The starting design is a 114-residue nanobody set against a sensory transduction regulator from Granulicatella.

Target: MTAIIEQIDQLFKEKGLPLERRQAPDGNHIYTGVFSKPDAKPISFNIVIQDAEDIADFQIVYGELAYVTDYAKKPAVLEMLNELNMFKTGYYTAVLAGDGEIFAKCVSRIAKENVFPLYEMLVIGSNMSLALLPEIEKALA

Starting nanobody: QVQLVESGGGLVQAGGSLRLSCAASGSISNTYIMGWYRQAPGKQRELVAAILKNGKIIYADSVKGRFTLSRDNAKNTVYLQMNSLKPEDTAVYYCNVLRSREYWGQGTQVTVSS

This is the structural model for those sequences.
């Protein structure tokens, strides 16, 4: 286990984050969790981190923000997501998948000298995902 | 919400073959990992074979040359062809998909008799 992953595990422990971690077949590390707030639906997320010593690529995905089941809504949904990506998603990109899932993803890097930015991106992404839910619900109504 | 439906397990004599299928209710074209794990009684769940987003397929050493993983994106299905089965392959086989979240199938029993 690399110093980056050891530092991330320690950081998440210090922040009280009960994330499950496993190693993927390609050697990368996967953290999974659920972000919950009262009166809002739980939001599932995962973090995939490269198994690297000095600089690790990572992605964070917030999944199942909505499912669009009506194909006729696709153009309006894409216009709404474009608007959100211009003004509301910041470091993340909100995407409509082929099966109608709306999810948000970021891809970035961290270095062994400071892994704290990963935690910051997780806080930002959780807050951003919560803020997107009413916008998405309104656009799909 | 992706549902995984496994099929193809059963009882087979050593040296025989089985083909496992895992059909997903949603698109698998944007998955990070899709594949199979297995768990024998009293043992931890272990990788059997997985296909990564870039198309690379990874096999456990114990199954290389005997098992073949393949994928049909049009059917959202992954297949595990298991040839030259051994009693040591006896386990519950689980389909696993990591997409926006992680999904596991219910498991299908494979039993190889000597």
């Amino acid at each position: 286990m690399t110093a980056i992953i050891e530092q991330i595990d320690q950081l998440f422990k210090e922040k009280g984050l009960p994330l499950e971690r496993r190693q993927a077949p390609d050697g990368n590390h996967i953290y999974t969790g659920v972000f919950s707030k009262p009166d809002a639906k739980p939001i599932s997320f995962n973090i995939v981190i490269q198994d690297a010593e000095d600089i690790a690529d990572f992605q964070i995905v917030y999944g199942e923000l909505a499912y669009v089941t009506d194909y006729a809504k696709k153009p309006a949904v894409l216009e709404m997501l474009n608007e959100l990506n211009m003004f509301k998603t910041g470091y993340y990109t909100a995407v409509l998948a082929g099966d109608g899932e709306i999810f948000a993803k970021c891809v970035s890097r961290i270095a062994k000298e400071n892994v704290f930015p990963l935690y910051e991106m997780l806080v930002i992404g959780s807050n951003m995902s919560l803020a997107l839910l009413p916008e998405i619900e309104k656009a799909l109504a | 919400q992706v549902q995984l439906v496994e099929s193809g397990g059963g009882l087979v004599q050593a040296g025989g073959s089985l083909r496992l299928s895992c059909a997903a209710s949603g698109s698998i074209s944007n998955t990070y990992i899709m594949g199979w794990y297995r768990q024998a009684p009293g043992k931890q769940r272990e990788l059997v074979a997985a296909i990564l987003k870039n198309g690379k397929i990874i096999y456990a050493d114990s199954v290389k040359g005997r098992f073949t993983l393949s994928r049909d994106n049009a059917k959202n299905t992954v297949y595990l062809q298991m040839n030259s089965l051994k009693p040591e392959d006896t386990a519950v086989y689980y389909c696993n998909v990591l997409r926006s979240r992680e999904y596991w199938g219910q498991g299908t029993q494979v039993t190889v008799s000597s």

All structures and binding changes here are computed predictions, and none has been confirmed by measurement. Numbering runs sequentially along each chain, not by an antibody scheme, and residues belong to the binder unless marked as the target's.

The nanobody lies across a set of target strands and their neighbouring loops. In CDR1, Y32 hydrogen-bonds to target D26 and N28, and I33 rests on target A24. CDR2 covers the target loop at P25 and D26. Framework Y37 joins N96 and E102 of CDR3 around target R22. Also in CDR3, R99 forms salt bridges with target D99 and E101, and R101 with target E64.

Each variant is made from the best design so far, called the baseline, and compared with it.

Q: I'm deciding whether to order R101W. Does it bind better or worse than the starting design?

A: Worse, by prediction. R101 lies against target E64 and pairs with its negative charge. Tryptophan gives that up to rest on target S44 and F45, which apparently does not repay the lost salt bridge. R101 stays.

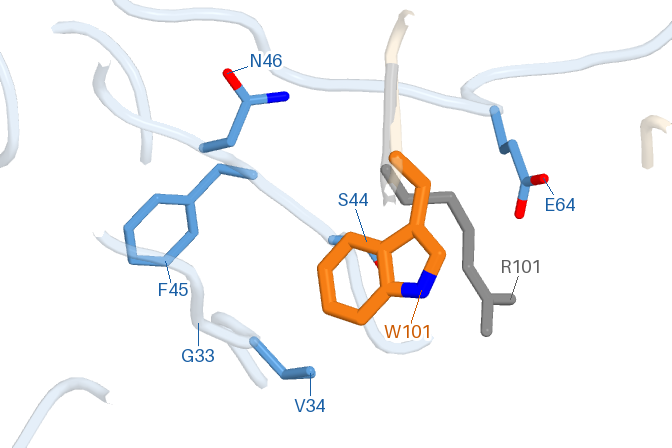
R101W near target S44, F45 and E64, with the old side chain gray, the new one orange and target residues blue. Throughout, dashed lines are the polar contacts of just the one model drawn; the text follows the consensus of the predictions, so the two can differ.

Q: I only have budget for variants that improve binding. Does S100F qualify?

A: It qualifies; predicted binding goes up. This CDR3 serine hydrogen-bonds to target E101 and, through the backbone, to target N46. Phenylalanine instead spreads over target S44, F45, N46, V61, G63 and E64, probably burying surface that serine is too small to cover. Residues 27 to 29 of CDR1 also gain hydrogen bonds to target D99, while R99 loses its salt bridge there. S100F enters the baseline.

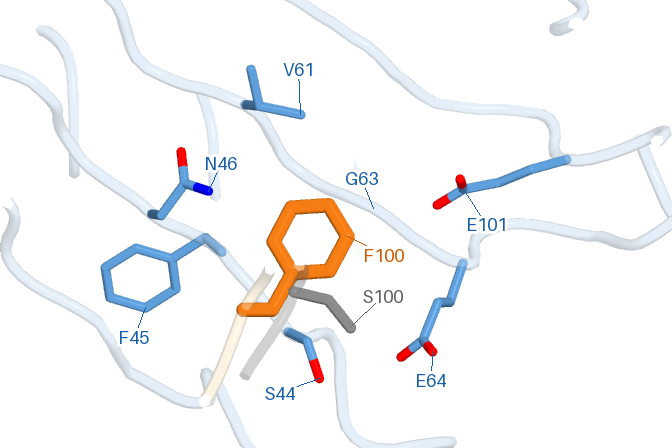
S100F among target S44, N46, V61, G63 and E101, with the old binder laid onto the new pose.

Q: Is N30Y worth synthesizing if my goal is tighter binding?

A: No, it is predicted to bind worse. N30 in CDR1 sits against target F103, whereas tyrosine only grazes target F103 and K105. I28 and S29 lose their hydrogen bonds to target D99, although R99 regains its salt bridge. The larger ring may unsettle CDR1, and N30 stays.

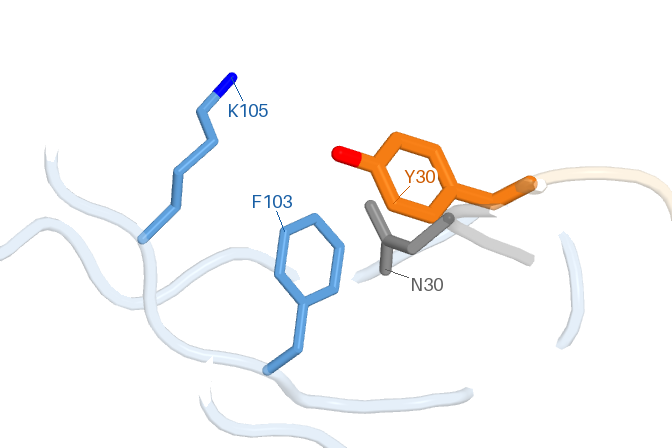
N30Y beside target F103 and K105, with the old binder laid onto the new pose.

Q: How does R99K change affinity for the target?

A: It leaves predicted affinity about the same. Lysine reproduces arginine's backbone hydrogen bond to target N46 and its salt bridges, here with target E64 and E101. Either positive side chain seems to suit this acidic patch. The baseline keeps R99.

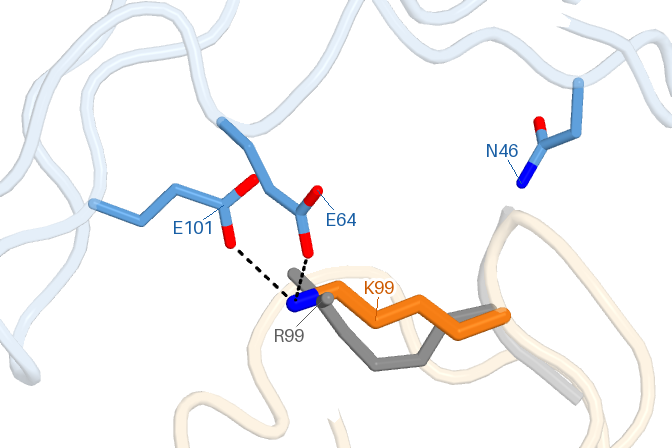
R99K with target N46, E64 and E101.

Q: Would T31V/I33F hurt how this binder sticks to the target?

A: No, it is predicted to help. Both mutations are in CDR1. Position 31 makes no lasting contact as threonine or valine. At 33, isoleucine reaches target A24 alone, while phenylalanine also meets target P25 and I30, a nonpolar surface suited to a ring. Y32, A50 and L98 gain packing, though residues 27 to 29 lose hydrogen bonds to target D99. The contacts point toward F33, but neither mutation is tested alone, so the gain belongs to the pair. Both are carried forward.

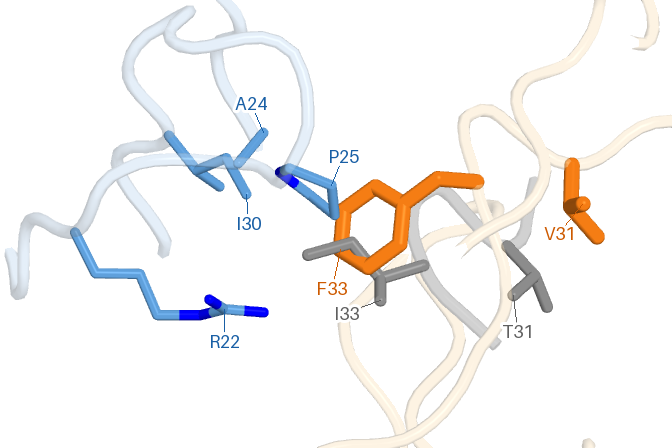
T31V/I33F with target R22, A24, P25 and I30.

Q: On this baseline, is binding impaired by R99K?

A: No, modelled binding is preserved. Lysine keeps the salt bridges, now with target D99 and E101, and adds a backbone hydrogen bond to target N46, while Y32 and L98 shed some packing. Again charge appears to matter more than which side chain carries it. R99 remains.

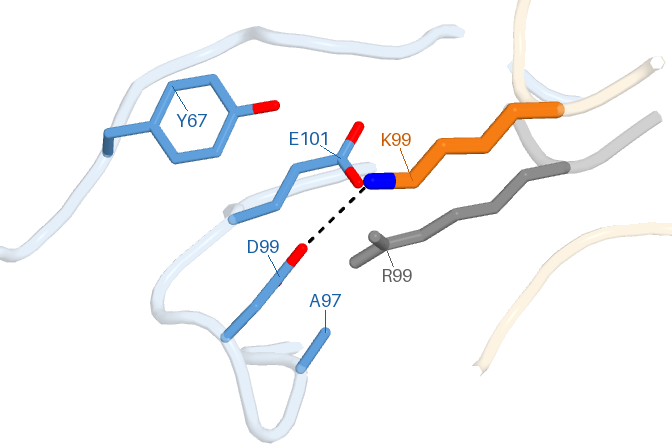
R99K with target Y67, A97, D99 and E101.

Q: Does S27N bind better or worse than the baseline?

A: Neither; the prediction is about the same. S27 in CDR1 only brushes target D99, and asparagine settles more closely against it. That extra contact seems to be worth little, so serine stays.

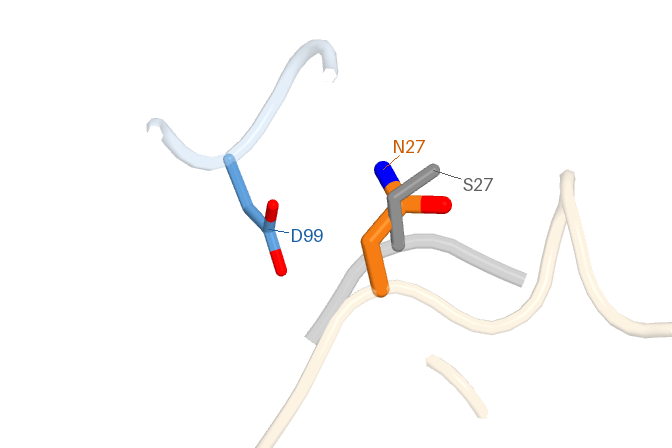
S27N beside target D99.

Q: Does S27T/A50L earn a place in a budget reserved for improvements?

A: It doesn't; predicted binding falls sharply. Threonine at 27 swaps a faint touch on target D99 for contact with target Y67. In CDR2, leucine at 50 meets target P25 as alanine does, but F33 loses its hold on that proline. Leucine may crowd an already covered spot, though the effects of the two mutations cannot be separated. Neither is kept.

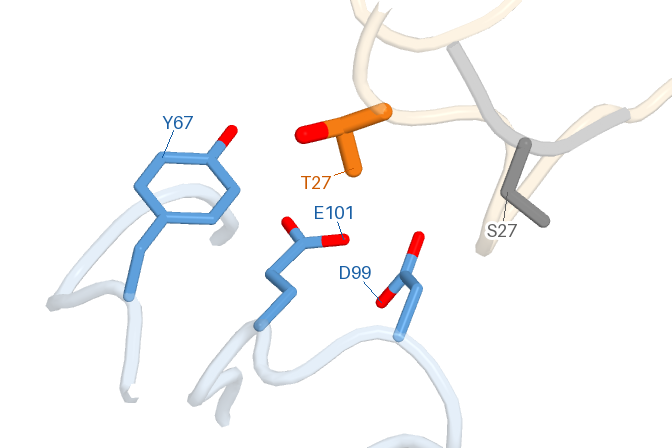
S27T near target Y67, D99 and E101, with the old binder laid onto the new pose.

Q: Is F33W/R99Y worth making for tighter binding?

A: No, it is predicted to bind far worse. Tryptophan keeps the contacts of F33 and adds target D26. Tyrosine at 99 forfeits the salt bridges with target D99 and E101 and finds no stable partner. The binder shifts, and Y32 loses its hydrogen bonds to target D26 and N28. Lost charge, added bulk or both could be responsible. The baseline stands.

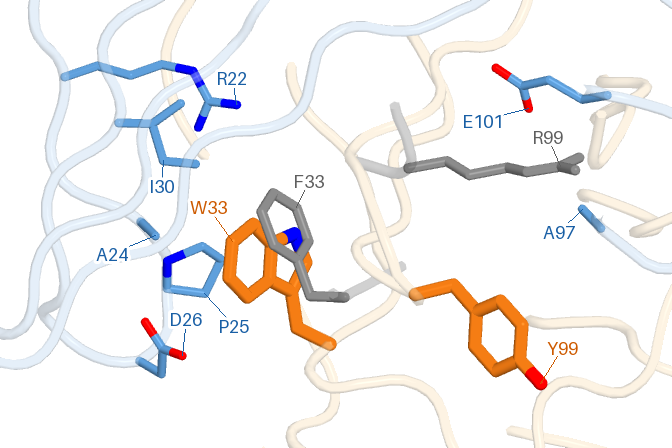
F33W/R99Y with target A24, P25, D26, I30 and E101.

Q: What does Y103K do to affinity?

A: It is expected to lower it. Y103, at the end of CDR3, lightly touches target E64. Lysine makes no steady target contact despite that nearby acid, and Y32 and L98 lose some packing. So slight a direct contact hardly explains the drop; perhaps the ring helps support the loop. Y103 stays.

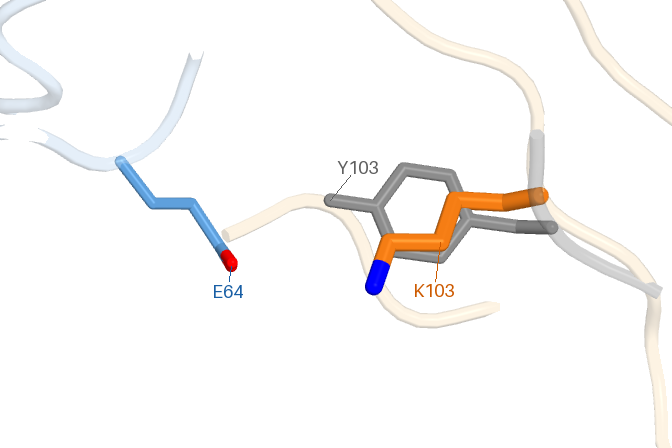
Y103K near target E64.

Q: Would S27Y hurt the binder's grip?

A: Yes, it's predicted to hurt. Tyrosine lies against target G98 and D99, where serine makes only a glancing contact with the latter, and L98 comes away from target N46. The contacts do not clearly account for the loss, but they show that touching more of the target need not help. S27 is retained.

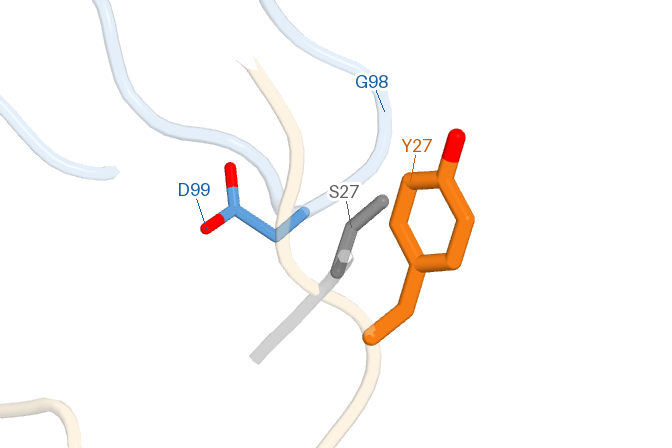
S27Y beside target G98 and D99.

Q: Is binding impaired by F100W?

A: Yes, computed binding is impaired. In this baseline, F100 rests on target G63 and E101 and makes a backbone hydrogen bond to target N46. Tryptophan adds contact with target V61 but loses that bond. With both serine and tryptophan faring worse, phenylalanine seems the closest fit in size, and it stays.

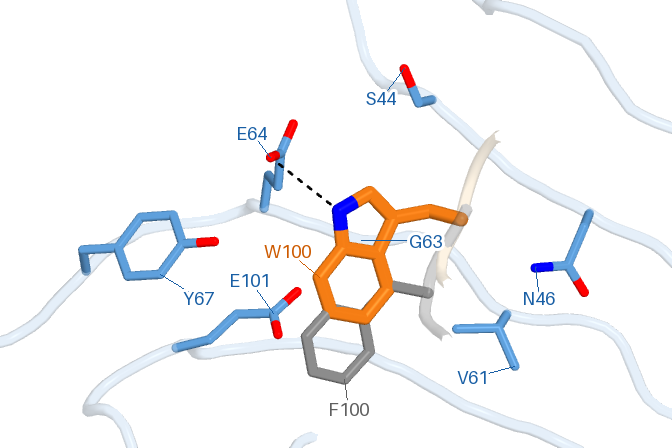
F100W among target N46, V61, G63 and E101.

Q: If I order N96G, should I expect better or worse binding than the baseline?

A: Worse; predicted binding drops. N96 hydrogen-bonds to target R22, and glycine has no side chain to do so. F33 also loses contact with target I30. The missing bond is a plausible cause, as is a floppier base to CDR3. N96 is kept.

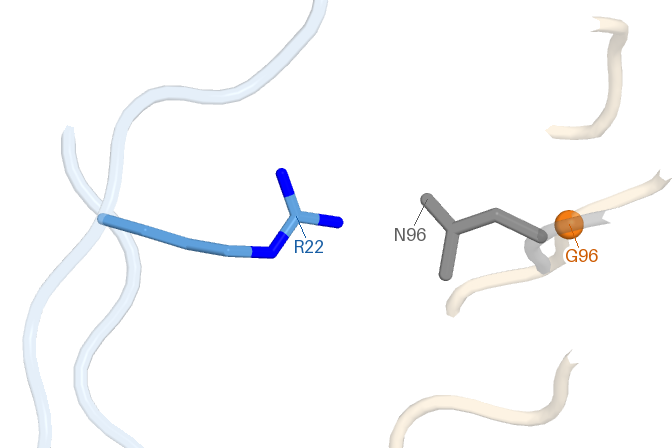
N96G beside target R22.

Q: Does E102D qualify if I pay only for improved binding?

A: It does; modelled binding rises. Aspartate, shorter by one methylene, keeps the salt bridge with target R22 but rests on target T32 instead of on the arginine. Y37 now lies against target R22 and hydrogen-bonds to the backbone of target Q23, and L52 in CDR2 reaches target P25. A few contacts elsewhere lapse, but the shorter acid may let this side of the binder sit closer. E102D joins the baseline.

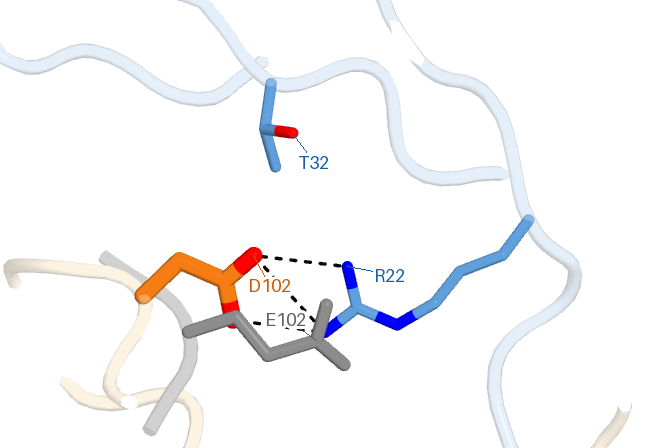
E102D with target R22 and T32.

Q: Is S27Y/I58W worth synthesizing for a tighter binder?

A: No, predicted binding is much weaker. Each position keeps its partner: target D99 for 27, and target P25 for 58 in CDR2. Elsewhere, Y32 loses packing against target D26, Y37 its bond to target Q23, and framework W104 its contact with target R22. The two large rings may disturb how the binder sits. S27Y alone is unfavorable on an earlier baseline, but the share due to I58W is unknown. Neither is adopted.

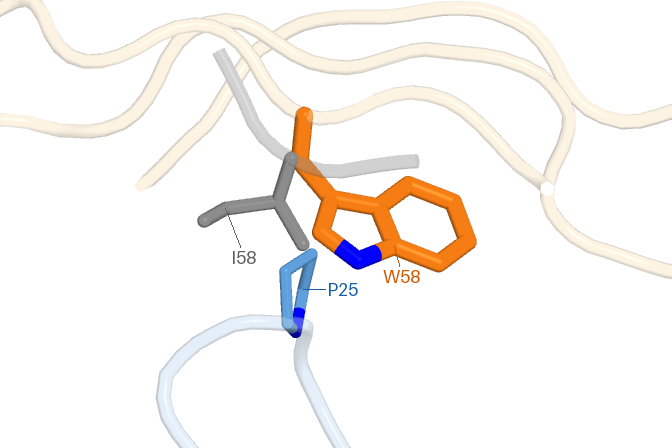
I58W beside target P25.

Q: How does Y32F change affinity?

A: It lowers predicted affinity greatly. Removing the tyrosine hydroxyl removes the hydrogen bonds to target D26 and N28. The ring still meets target V48 and now touches target I30 and N46, but the binder shifts, and Y37 loses its packing against target R22 and its bond to target Q23. The hydroxyl probably helps fix the binder's orientation. Y32 stays.

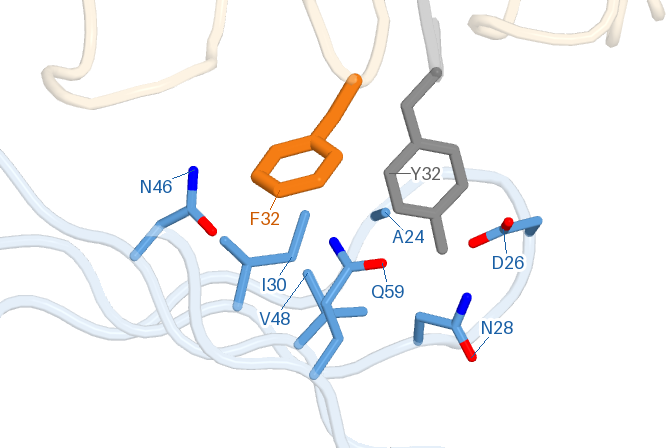
Y32F among target D26, N28, I30, N46 and V48.

The best design overall carries T31V/I33F/S100F/E102D. It is predicted to bind far better than the start, with moderate confidence in the modelled interface.

Final nanobody: QVQLVESGGGLVQAGGSLRLSCAASGSISNVYFMGWYRQAPGKQRELVAAILKNGKIIYADSVKGRFTLSRDNAKNTVYLQMNSLKPEDTAVYYCNVLRFRDYWGQGTQVTVSS

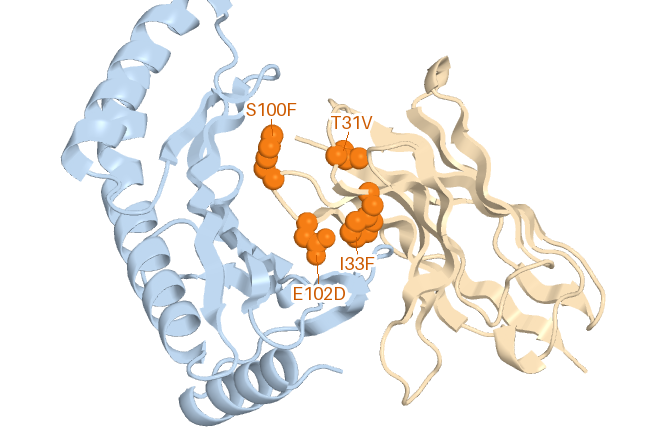
The whole final complex, with the target pale blue, the binder pale orange and side chains that differ from the start as orange spheres.

Against this target, the predictions favor well-sized rings set among polar anchors. Position 32 wants tyrosine, whose hydroxyl reaches target D26 and N28. Phenylalanine suits 100, against the target's strands, and also 33, over target A24, P25 and I30, where it is introduced together with V31. Target R22 is best served by Y37, N96 and a short acid at 102. The target's acidic E64, D99 and E101 favor positive partners: arginine at 101, and arginine or lysine at 99.

The predictions argue against stripping away these hydrogen bonds and charges, replacing Y103 with lysine, or adding bulk through tyrosine at 27 or 30 or tryptophan at 100. Tryptophan at 33 or 58, leucine at 50 and tyrosine at 99 also call for caution, although each is tested only alongside another mutation.